The target is V-type ATP synthase subunit F from Bacteria candidate phyla.

Target sequence: MRIGILGDNKSVLAFGALGVETFGVSGQNELLEAIQKIKAMDFVILLITEDIAQNYEQTIRDLFQETLPACLVIPGVNKDSSKAKEGLKKILERALGSENFIN

Starting nanobody binder: EVQLVESGGGLVKPGGSLRLSCAASGFTVDFFYMAWFRQAPGKEREFVSKINTIGDTYYADSVKGRFTISRDNAKNSLYLQMNSLRAEDTAVYYCARIRRSGDSDTYIWGQGTLVTVSS

In silico complex, binder last:
């Protein structure tokens, strides 16, 4: 099962330590490039951090259209990357029923 | 272009039930926090329930155990199931979209739907 995270650079840096594939973006051009890469891959689930999802909601929908993988909008890293990583582990356990897919 | 339209309000006796609906257009409900608020006559608008982007639900103490928030991403809609209604639940109920922005939240509001609980 292939899981990707699309998000701000701080969040994807922190979450990359959990062994998921990451796509960090800081603006529209990087978002367009990331979406093209993601569309060329076989992700089953795409996690999107809140700030990216909410700021670029229409762009994401327009570029993916009906090819959008199963998508979940998640909190990004605010102040404590260790708490954010633990939170993500729990989200994935709930969504997937097991942390066997994530280290 | 962003719109929230509530429906399902009405007159109900104490102990009864109602299901409120909120149809969203111009955005995708699962990308945002969605919430219900209510405003009784002469009072401030108050929080009732919210659902975050990952499906966690939160309730005001006064409605916990009686009200259930849910959403249907395919219909782009938010719901509030209200059971065991009481006279103090009488209010205009508002659907809201919440955008998290730094230290403050930005709200978009629907027009509201009136719920009256009376004998």
């Amino acid at each position: 099962m292939r899981i990707g995270i699309l998000g701000d650079n701080k969040s994807v840096l922190a979450f990359g330590a959990l062994g998921v594939e990451t796509f960090g973006v800081s603006g529209q051009n990087e978002l367009l490039e990331a979406i093209q890469k993601i569309k060329a891959m076989d992700f089953v689930i795409l996690l999107i951090t809140e700030d990216i999802a909410q700021n670029y909601e229409q762009t994401i929908r327009d570029l993916f259209q009906e090819t959008l993988p199963a998508c979940l909008v998640i909190p990004g890293v605010n102040k404590d990357s260790s708490k954010a990583k633990e939170g993500l582990k729990k989200i994935l356990e709930r969504a997937l029923g097991s942390e066997n897919f994530i280290n | 272009e962003v719109q929230l339209v509530e429906s399902g309000g009405g007159l109900v006796k104490p102990g009864g039930s109602l299901r409120l609906s909120c149809a969203a257009s111009g955005f995708t409900v699962d990308f945002f926090y969605m919430a219900w608020f209510r405003q009784a006559p002469g009072k401030e608008r108050e929080f009732v329930s919210k659902i975050n982007t990952i499906g966690d639900t939160y309730y005001a103490d006064s409605v916990k155990g009686r009200f259930t928030i849910s959403r249907d991403n395919a219909k782009n809609s938010l719901y509030l199931q209200m059971n065991s209604l009481r006279a103090e639940d009488t209010a205009v109920y508002y659907c809201a979209r919440i955008r998290r922005s730094g230290d403050s939240d930005t709200y978009i509001w629907g027009q509201g739907t009136l719920v009256t609980v009376s004998s």

Every structure and every change in binding described here is a computational prediction, unconfirmed by measurement.

## Mutant 1

Q: The binder's Thr53 rests against target Val73 and hydrogen-bonds to its backbone. What does phenylalanine in place of Thr53 do?

A: It is predicted to destabilize the complex greatly, and no reliable pose emerges. The ring lacks threonine's hydroxyl and may crowd the target's strand.

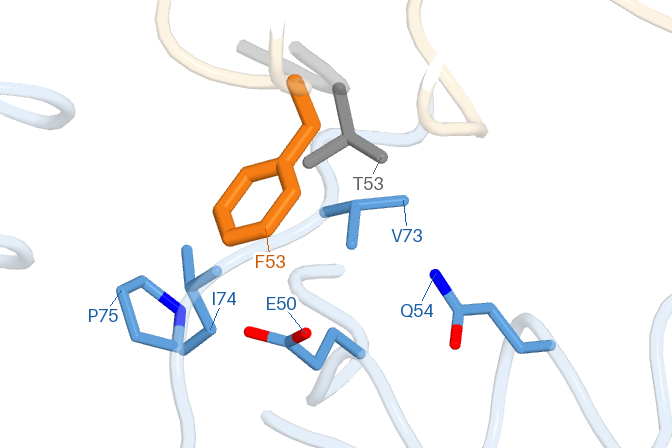
Phenylalanine (orange) in place of binder Thr53 (gray), with target Glu50, Val73 and Ile74 (blue). Throughout, dashed lines are the polar contacts of just the one model drawn; the text follows the consensus of the predictions, so the two can differ.

## Mutant 2

Q: Binder Phe31 contacts target Ala53, Glu57, Cys71 and Val73, with a backbone hydrogen bond to Gln54. How does arginine in place of Phe31 fare?

A: It ranks lower than the starting design, and its placement is uncertain. A charged group probably suits this largely nonpolar patch poorly.

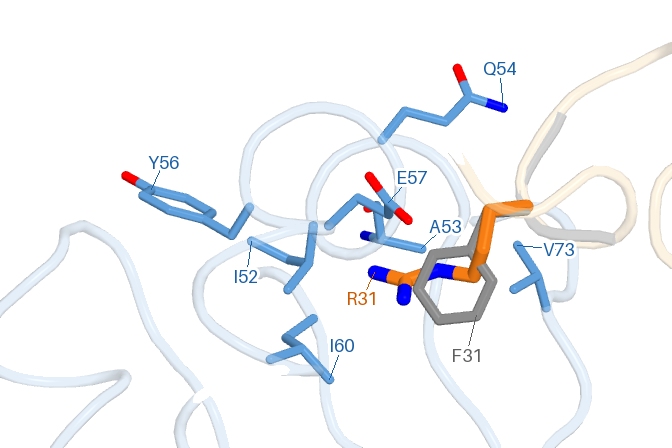
Arginine in place of binder Phe31, overlaid on the earlier pose with target Ala53, Glu57 and Val73.

## Mutant 3

Q: Binder Ile54 lies against target Leu72, Ile74 and Ile91, its backbone hydrogen-bonded to Arg94. What if lysine in place of Ile54 accompanies arginine in place of Phe31?

A: The pair ranks far lower, with no dependable pose. Arginine alone costs less, so lysine probably adds a penalty by bringing charge among hydrophobic side chains.

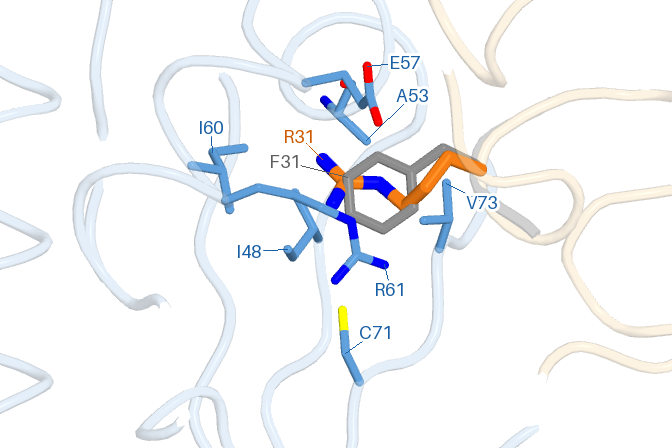
Arginine in place of binder Phe31 in the double mutant, overlaid on the earlier pose with target Ala53, Glu57 and Val73.

## Mutant 4

Q: How does uncharged methionine in place of binder Phe31 suit the patch around target Ala53 and Val73?

A: Strong destabilization is predicted, and the contacts are unresolved. Hydrophobicity alone seems insufficient; a broad, rigid ring may matter.

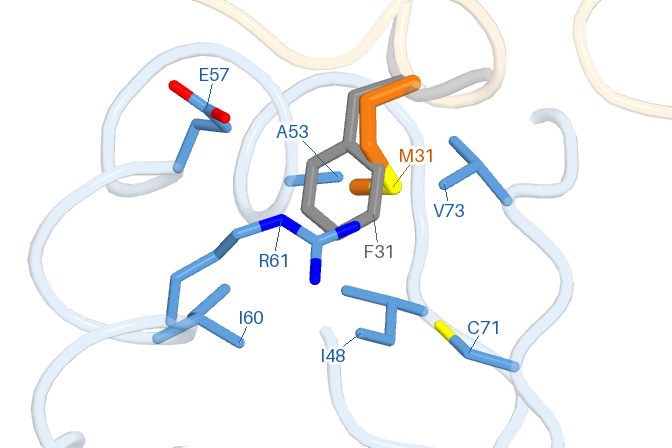
Methionine in place of binder Phe31, overlaid on the earlier pose with target Ala53, Cys71 and Val73.

## Mutant 5

Q: Binder Ile54 meets target Arg94 as well as Leu72, Ile74 and Ile91. What follows from glutamate in place of Ile54?

A: This mutant ranks far lower and cannot be placed reliably. Burying a charge likely costs more than any attraction to the arginine repays.

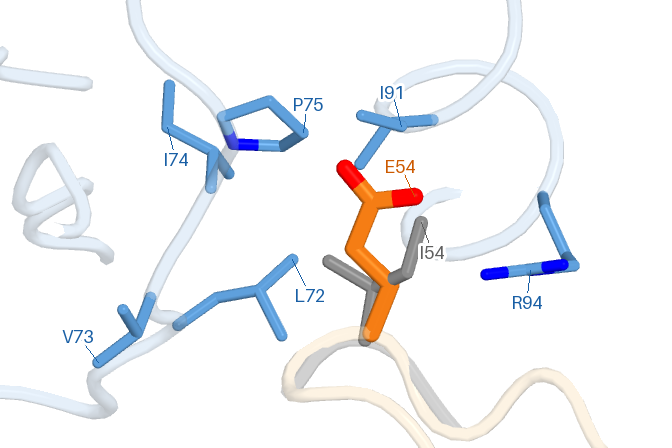
Glutamate in place of binder Ile54, overlaid on the earlier pose with target Leu72, Ile74, Ile91 and Arg94.

## Mutant 6

Q: Binder Thr53 hydrogen-bonds to target Val73, and binder Arg99 to target Asn55 and the Gln54 backbone. What about tyrosine in place of Thr53 with serine in place of Arg99?

A: Together they are predicted to destabilize the complex severely, leaving no clear pose. Both may lose hydrogen bonds, but their effects cannot be separated.

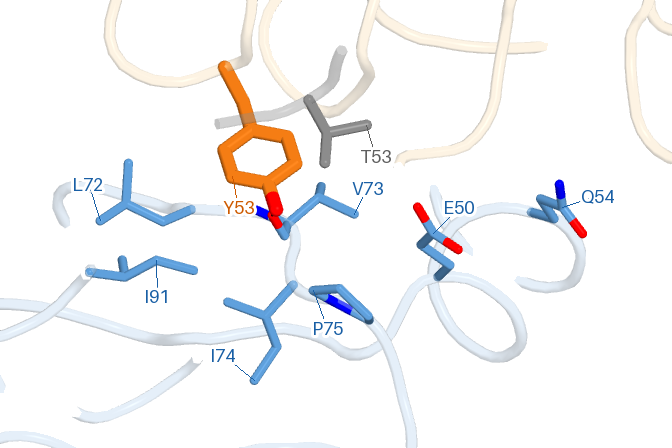
Tyrosine in place of binder Thr53, with target Glu50, Val73 and Ile74.

## Mutant 7

Q: Binder Phe32 leans on target Gln54. What happens with tryptophan in place of Phe32?

A: It ranks far higher and becomes the best design so far. Trp32 keeps that contact and hydrogen-bonds to target Glu57, while binder Arg100 gains a salt bridge to target Glu50. The likely advantage is the indole NH, a donor that phenylalanine lacks.

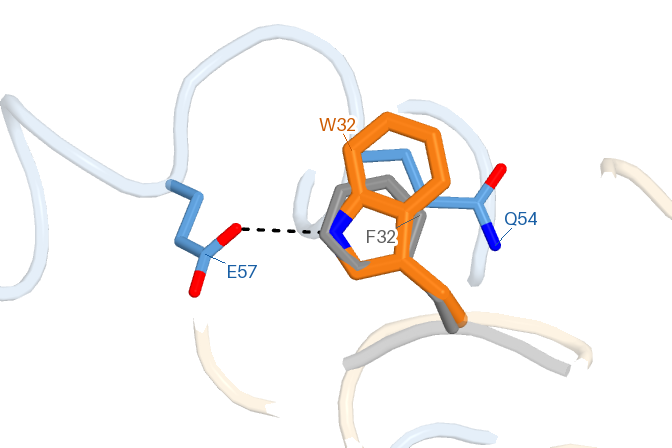
Tryptophan in place of binder Phe32, with target Gln54 and Glu57.

## Mutant 8

Q: Binder Phe27 only grazes target Glu57 and Arg61. With Trp32 carried forward, what does aspartate in place of Phe27 do?

A: The mutant ranks far lower, without a trustworthy pose. Such faint contacts do not explain this; perhaps the ring supports the binder's CDR1 loop.

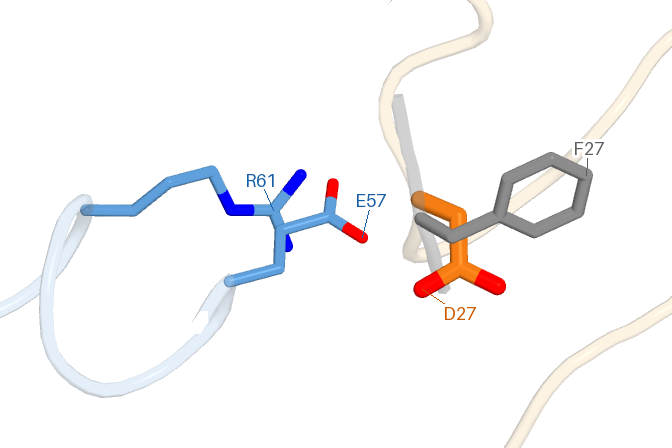
Aspartate in place of binder Phe27, overlaid on the earlier pose with target Glu57 and Arg61.

## Mutant 9

Q: Binder Asp30 just brushes target Val73. How does tyrosine in place of Asp30 compare?

A: The ranking is essentially unchanged, and the substitution is not kept. Binder Tyr30 and Phe31 both reach target Ile102, but contacts so near the chain's end may be worth little.

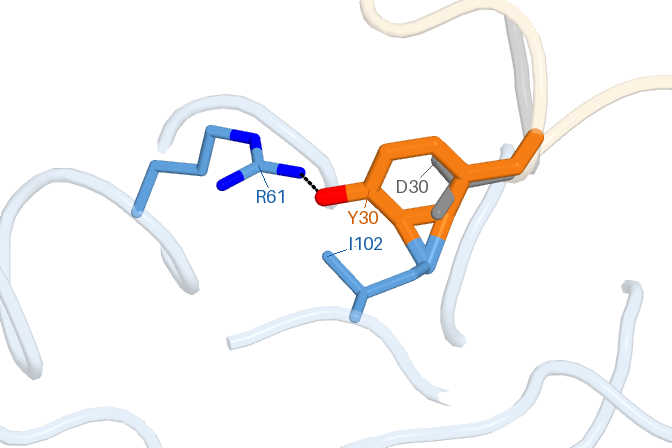
Tyrosine in place of binder Asp30, with target Arg61 and Ile102.

## Mutant 10

Q: Binder Trp32 engages target Gln54 and Glu57, while binder Thr53 holds target Val73. What comes of histidine in place of Trp32 plus methionine in place of Thr53?

A: A large destabilization is predicted, with the pose unresolved. The smaller ring, the missing hydroxyl or both could be responsible.

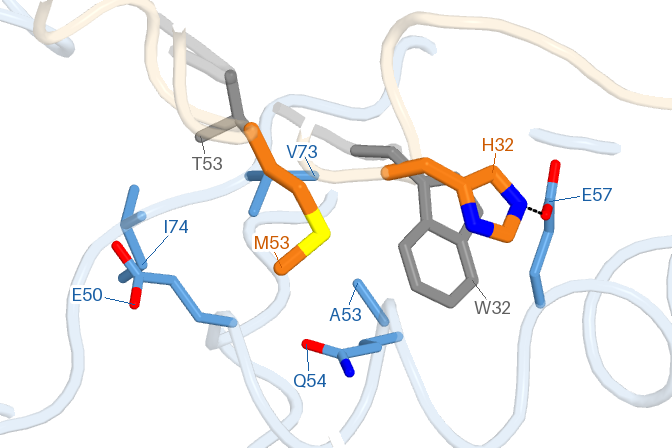
Histidine in place of binder Trp32 and methionine in place of Thr53, with target Gln54, Glu57 and Val73.

## Mutant 11

Q: Binder Phe31 now sits against target Ala53, Glu57 and Val73. What does tryptophan in place of Phe31 change?

A: It is predicted to stabilize the complex and joins Trp32 in the best design so far. Trp31 additionally reaches target Ile48, Ile60, Arg61 and Cys71, though binder Ile54 loses target Leu72. The larger ring probably fills the patch more completely.

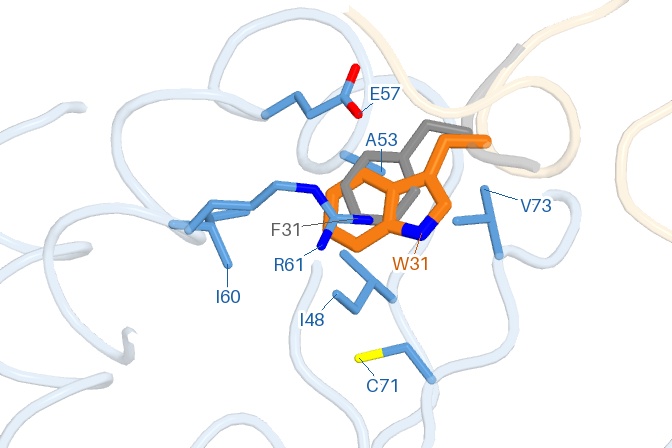
Tryptophan in place of binder Phe31, with target Ile48, Ile60, Arg61 and Cys71.

## Mutant 12

Q: Binder Trp31 spans from target Ile60 on a helix to Val73 on a strand. How does leucine in place of Trp31 fare?

A: It ranks far lower, and its contacts cannot be assigned. Leucine is presumably too small to cover the same surface.

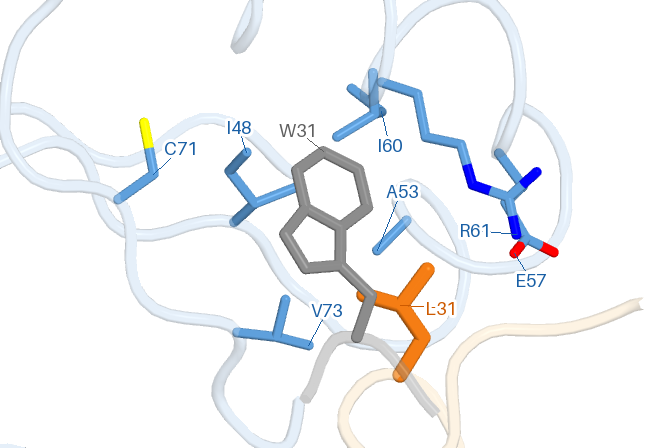
Leucine in place of binder Trp31, with target Ile48, Ile60 and Val73.

## Mutant 13

Q: Binder Asp30 skims target Val73, while binder Tyr33 touches and hydrogen-bonds to target Glu50. What about serine in place of Asp30 with arginine in place of Tyr33?

A: The pair ranks higher, and both enter the best design so far. Arg33 takes over the salt bridge to target Glu50 from binder Arg100, while Ser30 stays peripheral. Binder Thr53, Ile54 and Arg99 gain packing against target Glu50, Leu72 and Gln54, respectively. Charge pairing is a plausible reason, but neither substitution is tested alone.

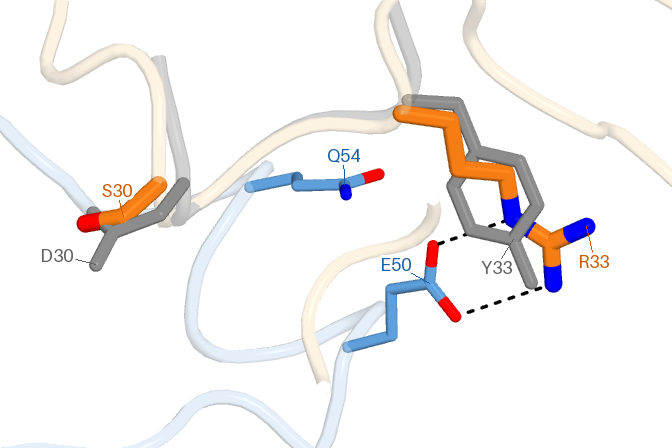
Serine in place of binder Asp30 and arginine in place of Tyr33, with target Glu50 and Gln54.

## Mutant 14

Q: Binder Thr53 now contacts target Glu50 and Val73, and binder Arg99 meets target Gln54 and Asn55. What results from phenylalanine in place of Thr53 with serine in place of Arg99?

A: This combination ranks far lower. Phe53 touches target Glu50, Val73, Ile74 and Pro75 but lacks threonine's hydrogen bond, and Ser99 makes no lasting contact. Binder Ile54 loses target Leu72 and Ile74. These losses apparently outweigh binder Arg100's new packing against target Glu50 and salt bridge to Asp51.

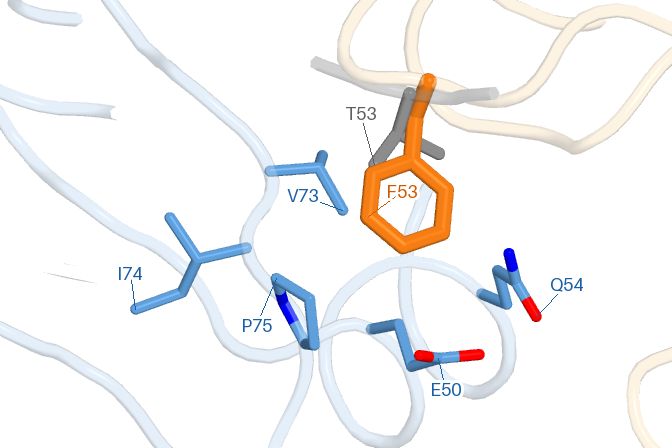
Phenylalanine in place of binder Thr53, with target Glu50, Val73, Ile74 and Pro75.

## Mutant 15

Q: Binder Phe27 scarcely reaches target Glu57. What is the effect of alanine in place of Phe27?

A: It is predicted to destabilize the complex. Ala27 remains marginal, but binder Trp31 loses its backbone hydrogen bond to target Gln54, even as binder Arg100 gains one and binder Arg33 packs against target Glu50. Weakened loop support is again a possible cause.

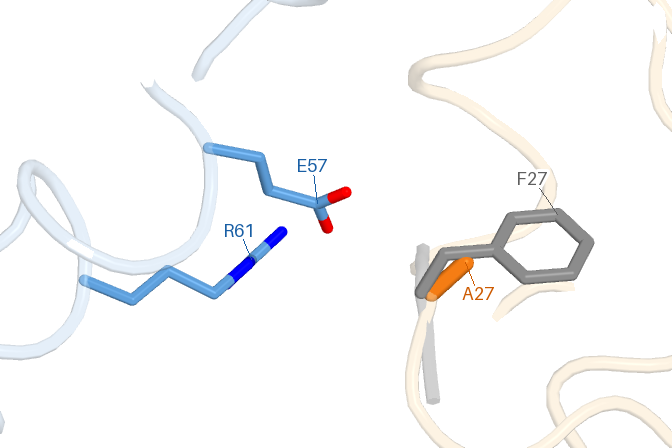
Alanine in place of binder Phe27, with target Glu57 and Arg61.

## Mutant 16

Q: Binder Trp31 contacts target Ile48, Ala53, Glu57, Ile60, Cys71 and Val73. Where does methionine in place of Trp31 rank?

A: Far lower. Met31 misses target Ile48, Ile60 and Cys71, and binder Arg99 loses its packing against target Gln54. The slender chain probably leaves the patch underfilled.

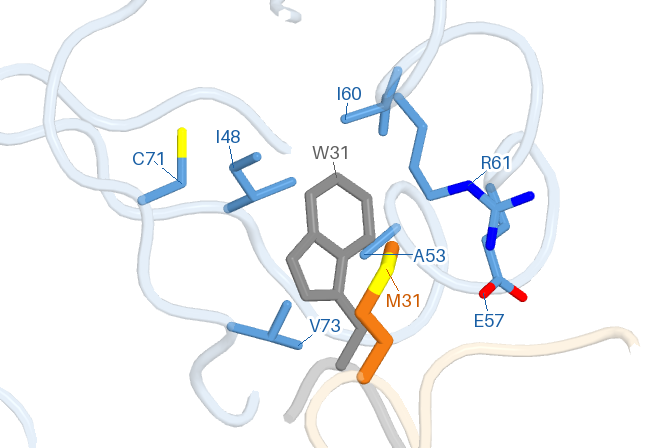
Methionine in place of binder Trp31, with target Ile48, Ile60 and Cys71.

## What the predictions favor

The best design overall is mutant 13, which carries Ser30, Trp31, Trp32 and Arg33. It ranks far higher than the start and has a confidently predicted interface.

Final sequence: EVQLVESGGGLVKPGGSLRLSCAASGFTVSWWRMAWFRQAPGKEREFVSKINTIGDTYYADSVKGRFTISRDNAKNSLYLQMNSLRAEDTAVYYCARIRRSGDSDTYIWGQGTLVTVSS

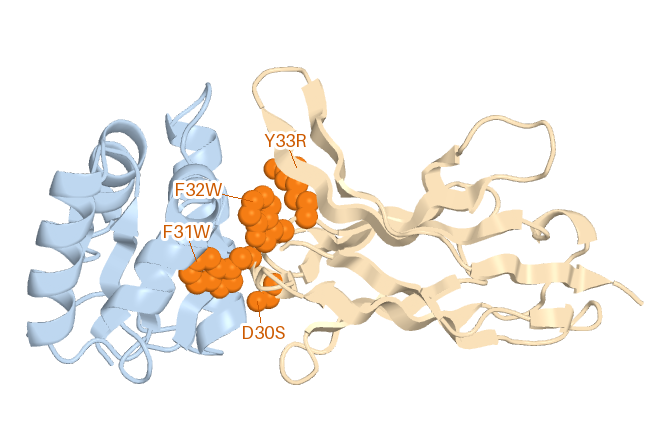
The final complex, with the target pale blue, the binder pale orange and side chains that differ from the start as orange spheres.

In the binder's CDR1, the predictions favor tryptophan at 31 to cover the target's nonpolar patch, and tryptophan at 32 to lie against target Gln54 and hydrogen-bond to Glu57. Arginine at 33, facing target Glu50, is favored together with serine at 30. Binder Thr28, never varied, hydrogen-bonds to target Glu57 and Arg61.

Elsewhere, they favor a small hydroxyl-bearing residue at binder position 53, bonded to the backbone of target Val73, and a hydrophobic one at 54, against target Leu72, Ile74 and Ile91. Binder Arg99 reaches target Gln54 and Asn55, although its contribution is never isolated.

The binder changes to avoid, by these predictions, are nonaromatic residues at 31, bulk at 53, charge at 54 and removal of the Phe27 ring, which seems to matter despite hardly meeting the target.